The target is elongation factor Ts from Nitrospira, possibly just one domain of it.

Target sequence: MSARPLDTTVSELKAKAGKGLVRVIVKVRSKVSSAEGRPSDEKEIAAAKSEISKVMQDAQAVLVEPIEGQPFVVMELTANQLDQLQATGLVESIEEDRMDRLY

Starting minibinder: MEEEEEEEERRERIRLRKFILKEIFKFLLKLGYSKKEARRYKKKMKKILKKMRSLPLIEAFYRNFKEKKREIEERLRQ

All structures here are computed, and every statement about binding is a prediction drawn from a modeled interface rather than a measurement.

Round 1 changes the binder's Met45 to Ile and Ser54 to Arg. Met45, on helix 2, only grazes the target's Gln70, while Ser54, in the loop before helix 3, hydrogen bonds to the target's Asp97. Predicted binding is much weaker, and the variant cannot be placed reliably. Arginine could in principle pair with aspartate, but it may be too long to replace serine here.

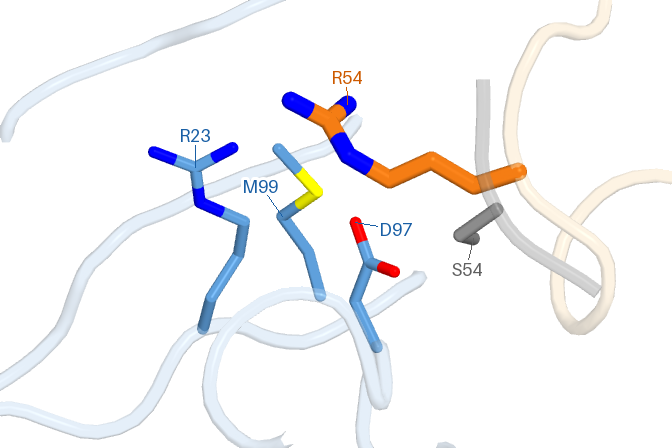
Binder Ser54 to Arg near target Arg23, Asp97 and Met99, with the old side chain gray, the new one orange and target residues blue. Each close-up shows one of several predicted models, with close polar atoms joined by dashes; the text counts only contacts that most of the models share.

The starting design remains the current lead, and round 2 changes its Arg53 to Ala and Glu67 to Thr. Loop residue Arg53 forms a salt bridge with the target's Glu65. Glu67, on helix 3, forms one with the target's Lys27, though it also lies near the like-charged Glu92. The variant is expected to be a weaker binder. Neither new residue keeps a steady contact, so the lost charge pairing is the likely cost.

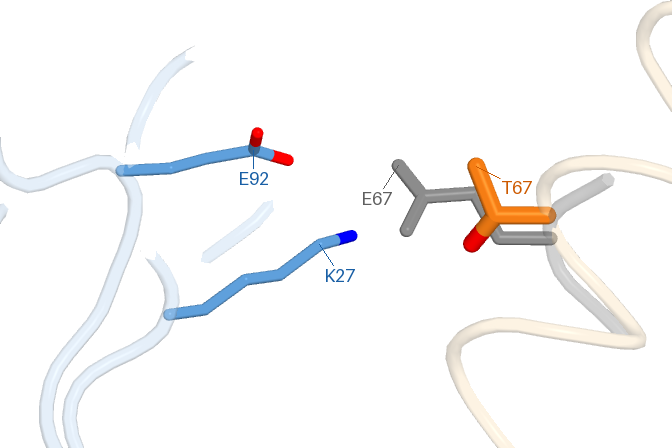
Binder Glu67 to Thr, with target Lys27 and Glu92.

Round 3 makes two mutations on helix 3, Arg63 to Gly and Arg75 to Ile. Arg63 pairs with the target's Glu95, while Arg75 has no lasting contact. Predicted binding is weaker, and the binder's position becomes uncertain. Glycine removes the salt bridge and tends to loosen helices, making it the likelier cause.

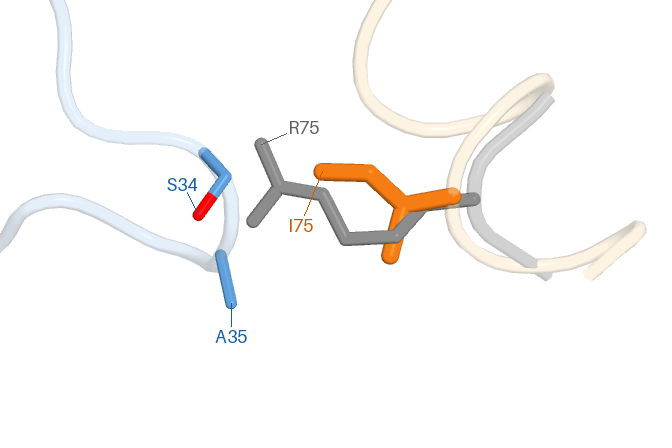
Binder Arg75 to Ile, with target Ser34 and Ala35.

In round 4 the mutations are Met52 to Tyr and Phe61 to Met. Met52 reaches from the loop to the target's Ile67, and Phe61, on helix 3, rests against the target's Gln70. This design is expected to be a weaker binder, and it has no dependable placement. Both packing residues change shape, and either might fit less well.

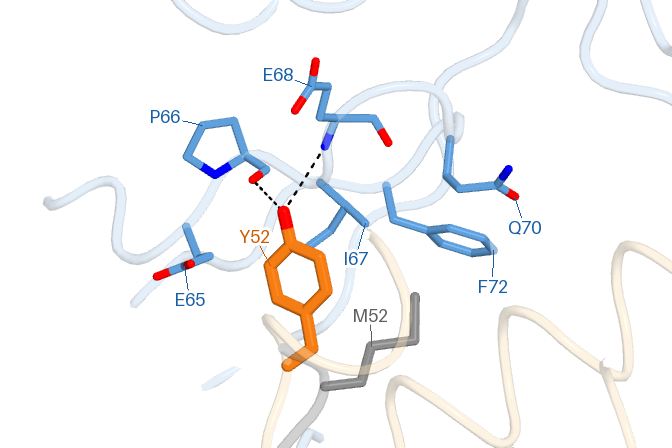
Binder Met52 to Tyr beside target Glu65 through Glu68, Gln70 and Phe72.

Round 5 tries Lys44 to Arg with Phe61 to Glu. Lys44, on helix 2, makes a salt bridge to the target's Glu42, and Phe61 supplies the packing against Gln70. The result is much weaker predicted binding, with no clear docking arrangement. Arginine preserves the positive charge, so I suspect the glutamate, which puts a charge where a hydrophobic ring sat.

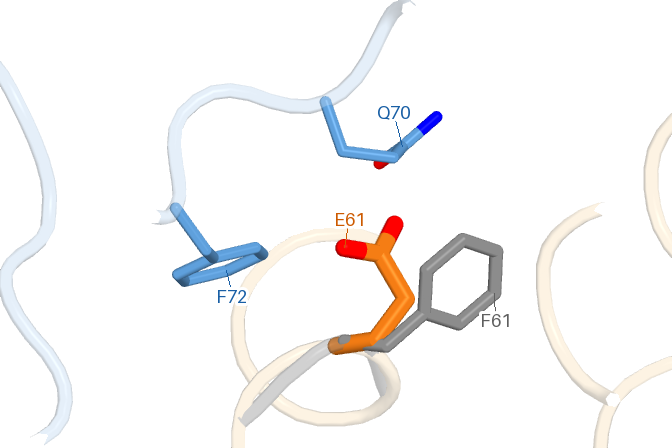
Binder Phe61 to Glu, overlaid on the earlier pose, with target Gln70 and Phe72.

Round 6 combines Glu2 to Asp, Tyr33 to Leu and Leu57 to Phe. The first two have no steady hold on the target, but Leu57, early in helix 3, sits against the target's Ile25, Phe72 and Val74. Predicted binding is far weaker. The model cannot settle the complex, perhaps because a rigid ring crowds the hydrophobic patch that leucine fits.

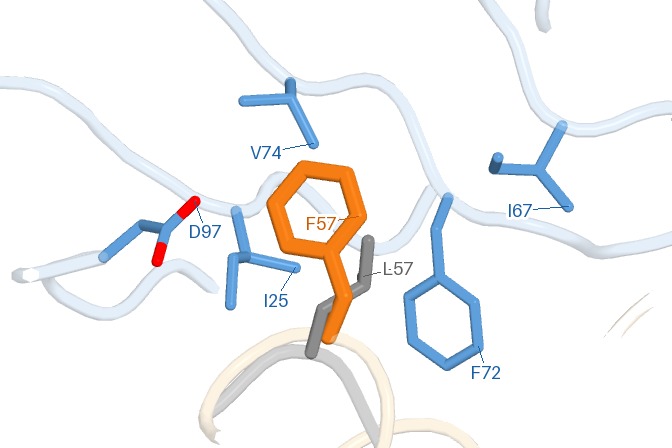
Binder Leu57 to Phe, overlaid on the earlier pose, among target Ile25, Ile67, Phe72, Val74 and Asp97.

Next, round 7 takes Ser54 to Phe and Phe61 to Ser, altering the residues that meet the target's Asp97 and Gln70. The variant is expected to be a much weaker binder, and its orientation is unresolved. Phenylalanine cannot supply the hydroxyl's hydrogen bond, and serine offers little surface for packing, so both may contribute.

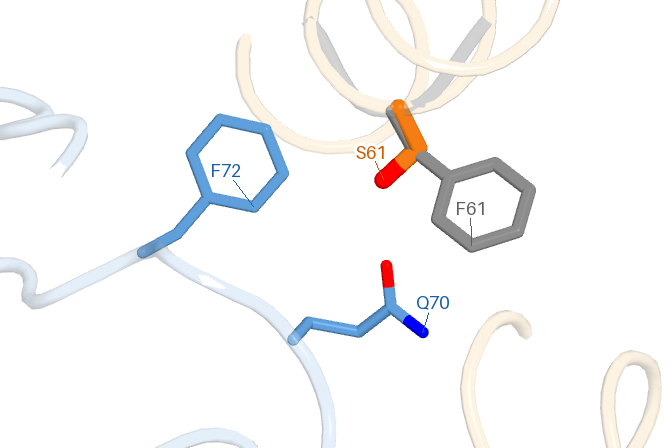
Binder Phe61 to Ser, overlaid on the earlier pose, with target Gln70 and Phe72.

Round 8 changes Arg53 to Val and Arg63 to Tyr, replacing the partners of the target's Glu65 and Glu95. Predicted binding comes out weaker, with no trustworthy pose. Losing positive charge opposite these acids is a plausible reason, and Arg63 has now been replaced in two setbacks.

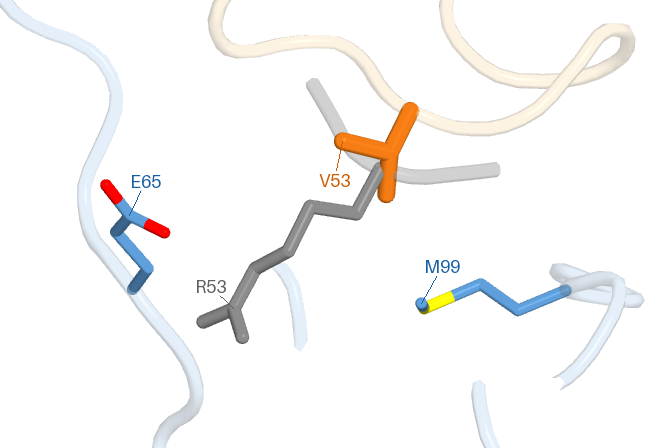
Binder Arg53 to Val, with target Glu65 and Met99.

Round 9 takes Lys44 to His and Arg53 to His, at the salt bridges to the target's Glu42 and Glu65. Predicted binding is essentially unchanged, and the current lead stays. His44 makes no steady contact, and His53 only brushes the target's Glu65 and Met99. Both bridges therefore look dispensable, which shifts suspicion in rounds 2 and 8 toward the mutations at binder Glu67 and Arg63.

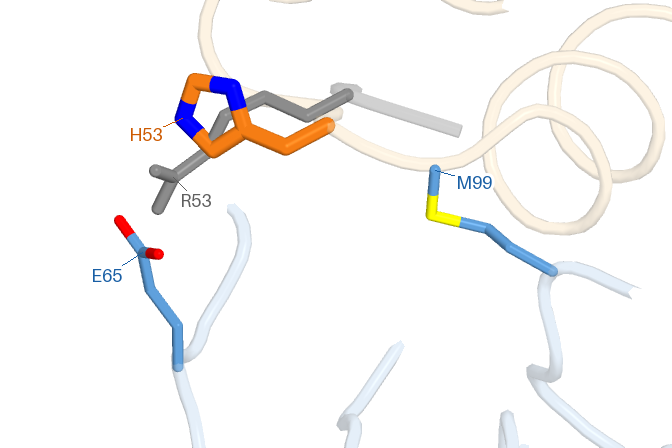
Binder Arg53 to His, with target Glu65 and Met99.

Round 10 brings Glu2 to Pro, Lys44 to Gln and Phe61 to Lys. Glu2 is free of the target, whereas Lys44 meets its Glu42 and Phe61 its Gln70. The design is expected to be a far weaker binder, and no reliable complex emerges. Since the Lys44 bridge seems expendable, a charge at position 61 is again the chief suspect.

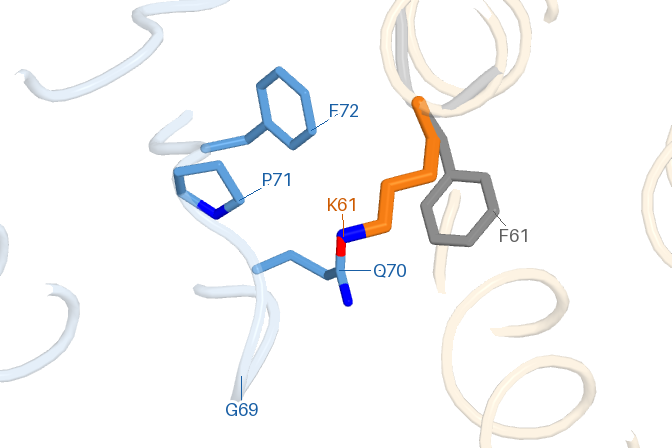
Binder Phe61 to Lys, overlaid on the earlier pose, beside target Gly69 through Phe72.

Round 11 pairs Pro56 to Tyr with Asn64 to Lys, both on helix 3. Pro56 lightly touches the target's Ile25 and Glu95 through Arg98. Asn64 hydrogen bonds to the target's Lys27 and lies against its Phe72. Predicted binding is much weaker, leaving the placement in doubt. Lysine would bring a positive charge up to Lys27, and tyrosine may be too bulky for proline's space.

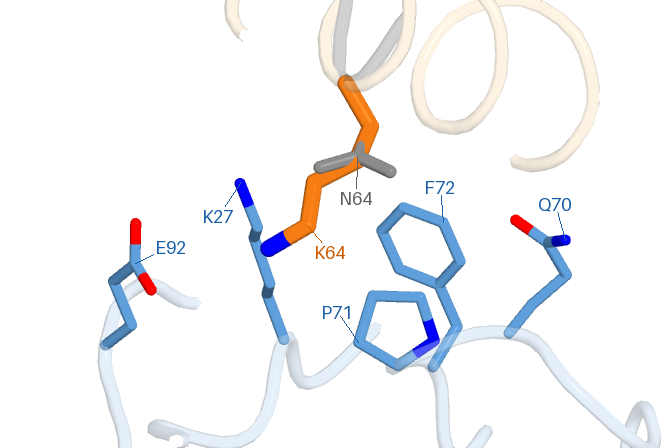
Binder Asn64 to Lys, overlaid on the earlier pose, with target Lys27, Gln70, Pro71, Phe72 and Glu92.

In round 12, the mutations Ser54 to Asn and Phe61 to Val revisit the contacts with the target's Asp97 and Gln70. Much weaker binding is predicted, again without a settled pose. Asparagine can donate a hydrogen bond but has a different reach from serine, and valine may be too short to pack well.

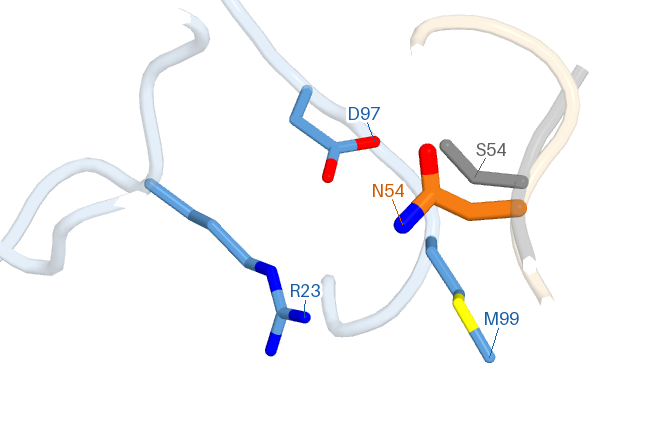
Binder Ser54 to Asn, overlaid on the earlier pose, with target Arg23, Asp97 and Met99.

Round 13 changes Met52 to Gln and Glu67 to Gln. The methionine leans on the target's Ile67, and the glutamate pairs with its Lys27. This variant is expected to be a much weaker binder, and it cannot be docked with confidence. Sizes hardly change, which points to chemistry: one site loses hydrophobic character and the other its charge. Any relief of repulsion from the target's Glu92 apparently fails to compensate.

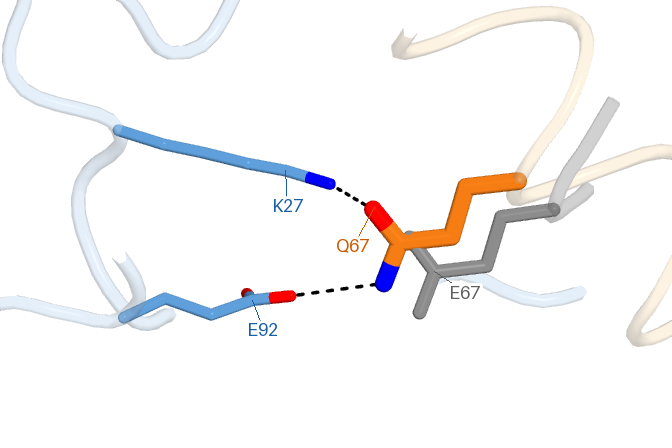
Binder Glu67 to Gln, with target Lys27 and Glu92.

Round 14 tries Ile48 to Val and Ser54 to Lys. Ile48, on helix 2, contacts the target's Gln70, and Ser54 holds its Asp97. Predicted binding is far weaker, and the arrangement is uncertain. Trimming isoleucine is the milder change, so lysine is the likelier problem. As with arginine, a complementary charge seems no substitute for the small hydroxyl.

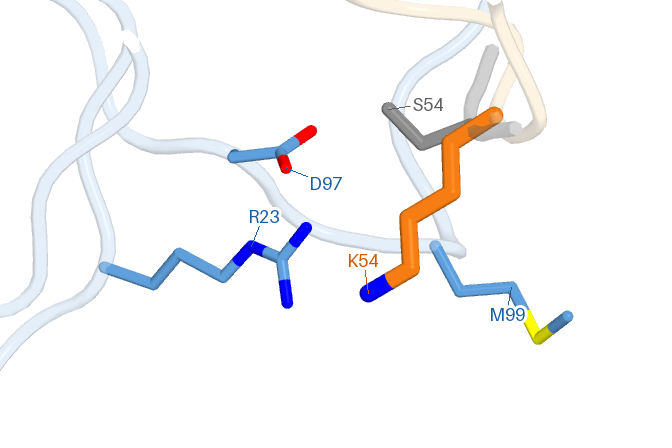
Binder Ser54 to Lys, with target Arg23, Asp97 and Met99.

Round 15 combines Glu2 to Ile, Glu4 to Tyr and Ile48 to Thr. Neither glutamate, both on helix 1, steadily touches the target, while Ile48 lies against its Gln70. The design is expected to be a stronger binder and becomes the current lead, carrying all three mutations forward. Ile2 now packs against the target's Leu102, Tyr4 stays clear, and Thr48 keeps the Gln70 contact. Binder Tyr41 also comes to rest on the target's Gly37. The added hydrophobic contact may help, as may threonine's polarity beside glutamine, but their shares cannot be separated.

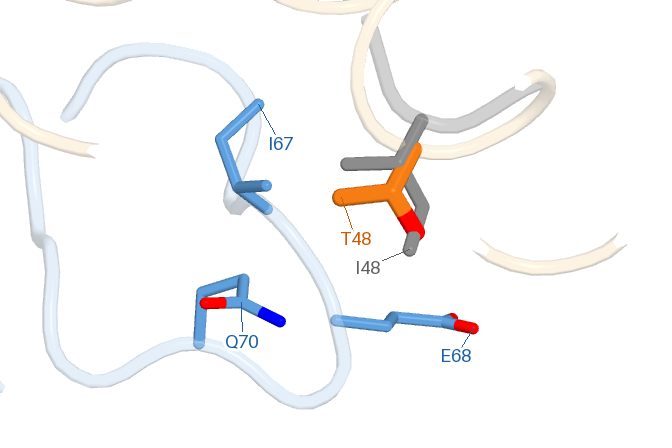
Binder Ile48 to Thr, with target Ile67, Glu68 and Gln70.

Round 16 applies Ser54 to Ala and Arg63 to Tyr to this new lead. Here Ser54 bonds to the target's Asp97 and also touches its Met99, while Arg63 still pairs with its Glu95. Predicted binding is much weaker, with no secure placement. Alanine adds no bulk, suggesting that the hydroxyl itself matters, although the simultaneous loss of Arg63 clouds that reading.

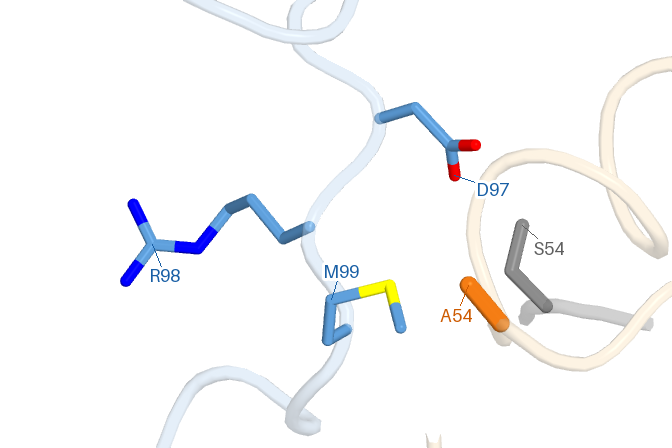
Binder Ser54 to Ala, with target Asp97, Arg98 and Met99.

Round 17 changes Met1 to Ser and Phe61 to Ile. Met1 has no regular target contact, and Phe61 lies against the target's Gln70. Predicted binding is stronger, and both mutations pass into the current lead. Ser1 stays off the target, while Ile61 reaches its Phe72 as well as Gln70. Binder Glu9, Leu31 and Tyr33 gain contacts with target Arg98, Glu36 and Arg38, respectively, while binder Phe27, Leu57 and Lys68 lose theirs with target Ala35, Val74 and Val32. Isoleucine probably fits the site better, so no ring seems necessary. The earlier methionine and valine may have had the wrong shape, or suffered from their accompanying mutations.

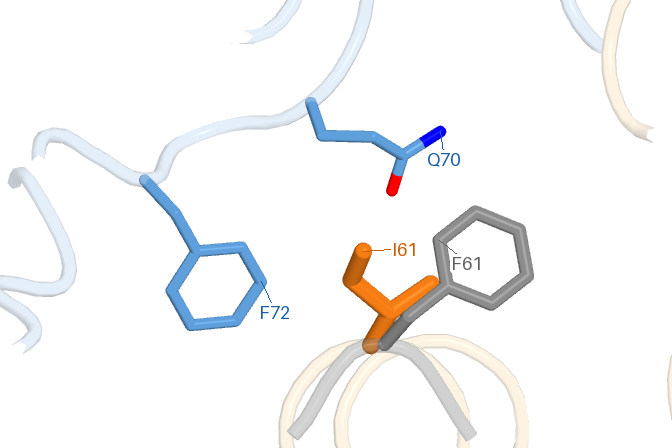
Binder Phe61 to Ile, with target Gln70 and Phe72.

Round 18 makes Glu3 to Asn, Glu9 to Lys and Asn64 to Tyr. On helix 1, Glu3 is free and Glu9 pairs with the target's Arg98. Asn64 hydrogen bonds to the target's Lys27 and Ser34 and packs against its Lys27 and Phe72. The variant is expected to be a much weaker binder. Asn3 stays unengaged, Lys9 meets the target's Asp100, and Tyr64 lies on its Gln70, Pro71 and Phe72, without asparagine's hydrogen bonds. The binder shifts, gaining packing at the target's Ile67 and Val74, while binder Leu28, Leu31 and Tyr33 release the target's Glu36. The bulky tyrosine plausibly drives this movement.

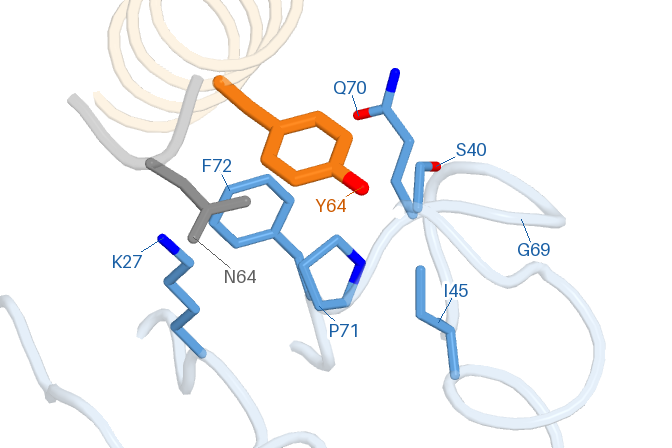
Binder Asn64 to Tyr, with target Lys27, Ser40, Ile45 and Gly69 through Phe72.

Round 19 takes Glu9 to Lys with Arg17 to Ala, both on helix 1. In the current lead, Glu9 bridges to the target's Arg98 and Arg17 has no steady partner. Stronger binding is predicted, and both mutations are kept. Lys9 packs against the target's Asp100 despite the nearby positive charge of Arg98, and Ala17 makes no lasting contact. Binder Arg10 gains packing on the target's Leu102 and Tyr103 and a hydrogen bond to the Tyr103 backbone, while binder Arg53 loses a salt bridge to Asp100. Helix 1 may sit better against the target's tail, though neither mutation can take sole credit. With Lys9 tolerated here, Tyr64 looks more responsible for round 18.

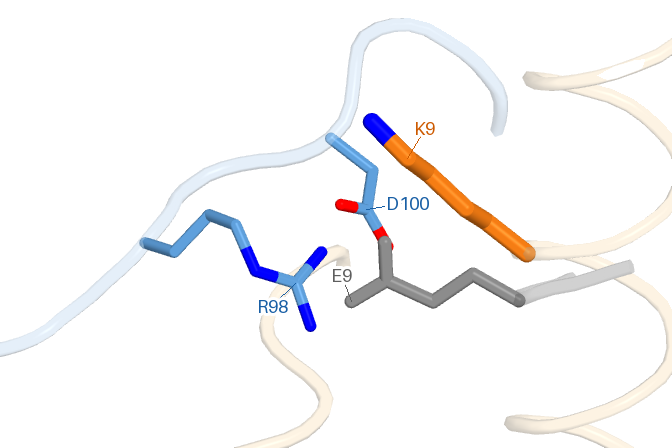
Binder Glu9 to Lys, with target Arg98 and Asp100.

This design is the best overall. It is expected to be a much stronger binder than the start, and its interface is modeled with confidence. It carries Ser1, Ile2, Tyr4, Lys9, Ala17, Thr48 and Ile61, although Ile2 and Thr48 no longer stand out as contacts.

Final sequence: SIEYEEEEKRRERIRLAKFILKEIFKFLLKLGYSKKEARRYKKKMKKTLKKMRSLPLIEAIYRNFKEKKREIEERLRQ

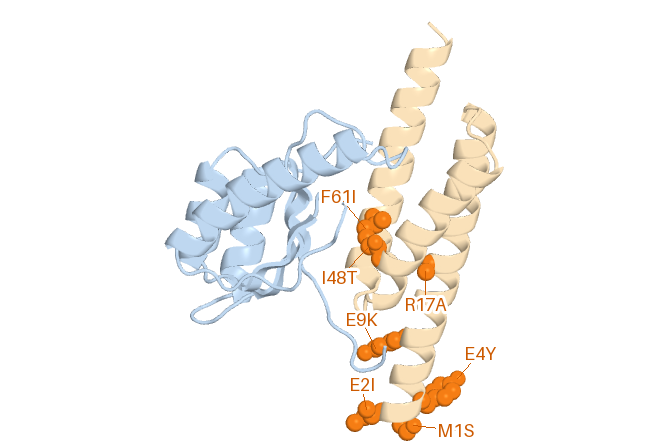
The final complex, with the target pale blue, the binder pale orange and side chains that differ from the start as orange spheres.

The predictions favor a hydrophobic center of moderately sized side chains: binder Met52, Leu57, Ala60 and Ile61 against the target's Ile25, Ile67, Gln70 and Phe72. Around it they favor specific polar partners: serine at binder position 54 for the target's Asp97, arginine at 63 for Glu95, asparagine at 64 for Lys27 and Ser34, and glutamate at 67 for Lys27. Every variant replacing one of these four has weaker predicted binding, though always alongside other mutations.

At the edges, the favored design lays Glu6, Lys9, Arg10, Arg13 and Arg53 along the target's tail, from Asp100 to Tyr103, using long side chains for packing and backbone hydrogen bonds. Binder Leu28, Leu31, Tyr33 and Tyr41 gather around the target's Glu36. The starting salt bridges from binder Lys44 and Arg53 appear optional. The changes the predictions discourage are added bulk at binder positions 54, 57 and 64, charged or small polar residues at 61, a polar replacement for Met52, and loss of the charges at 63 and 67.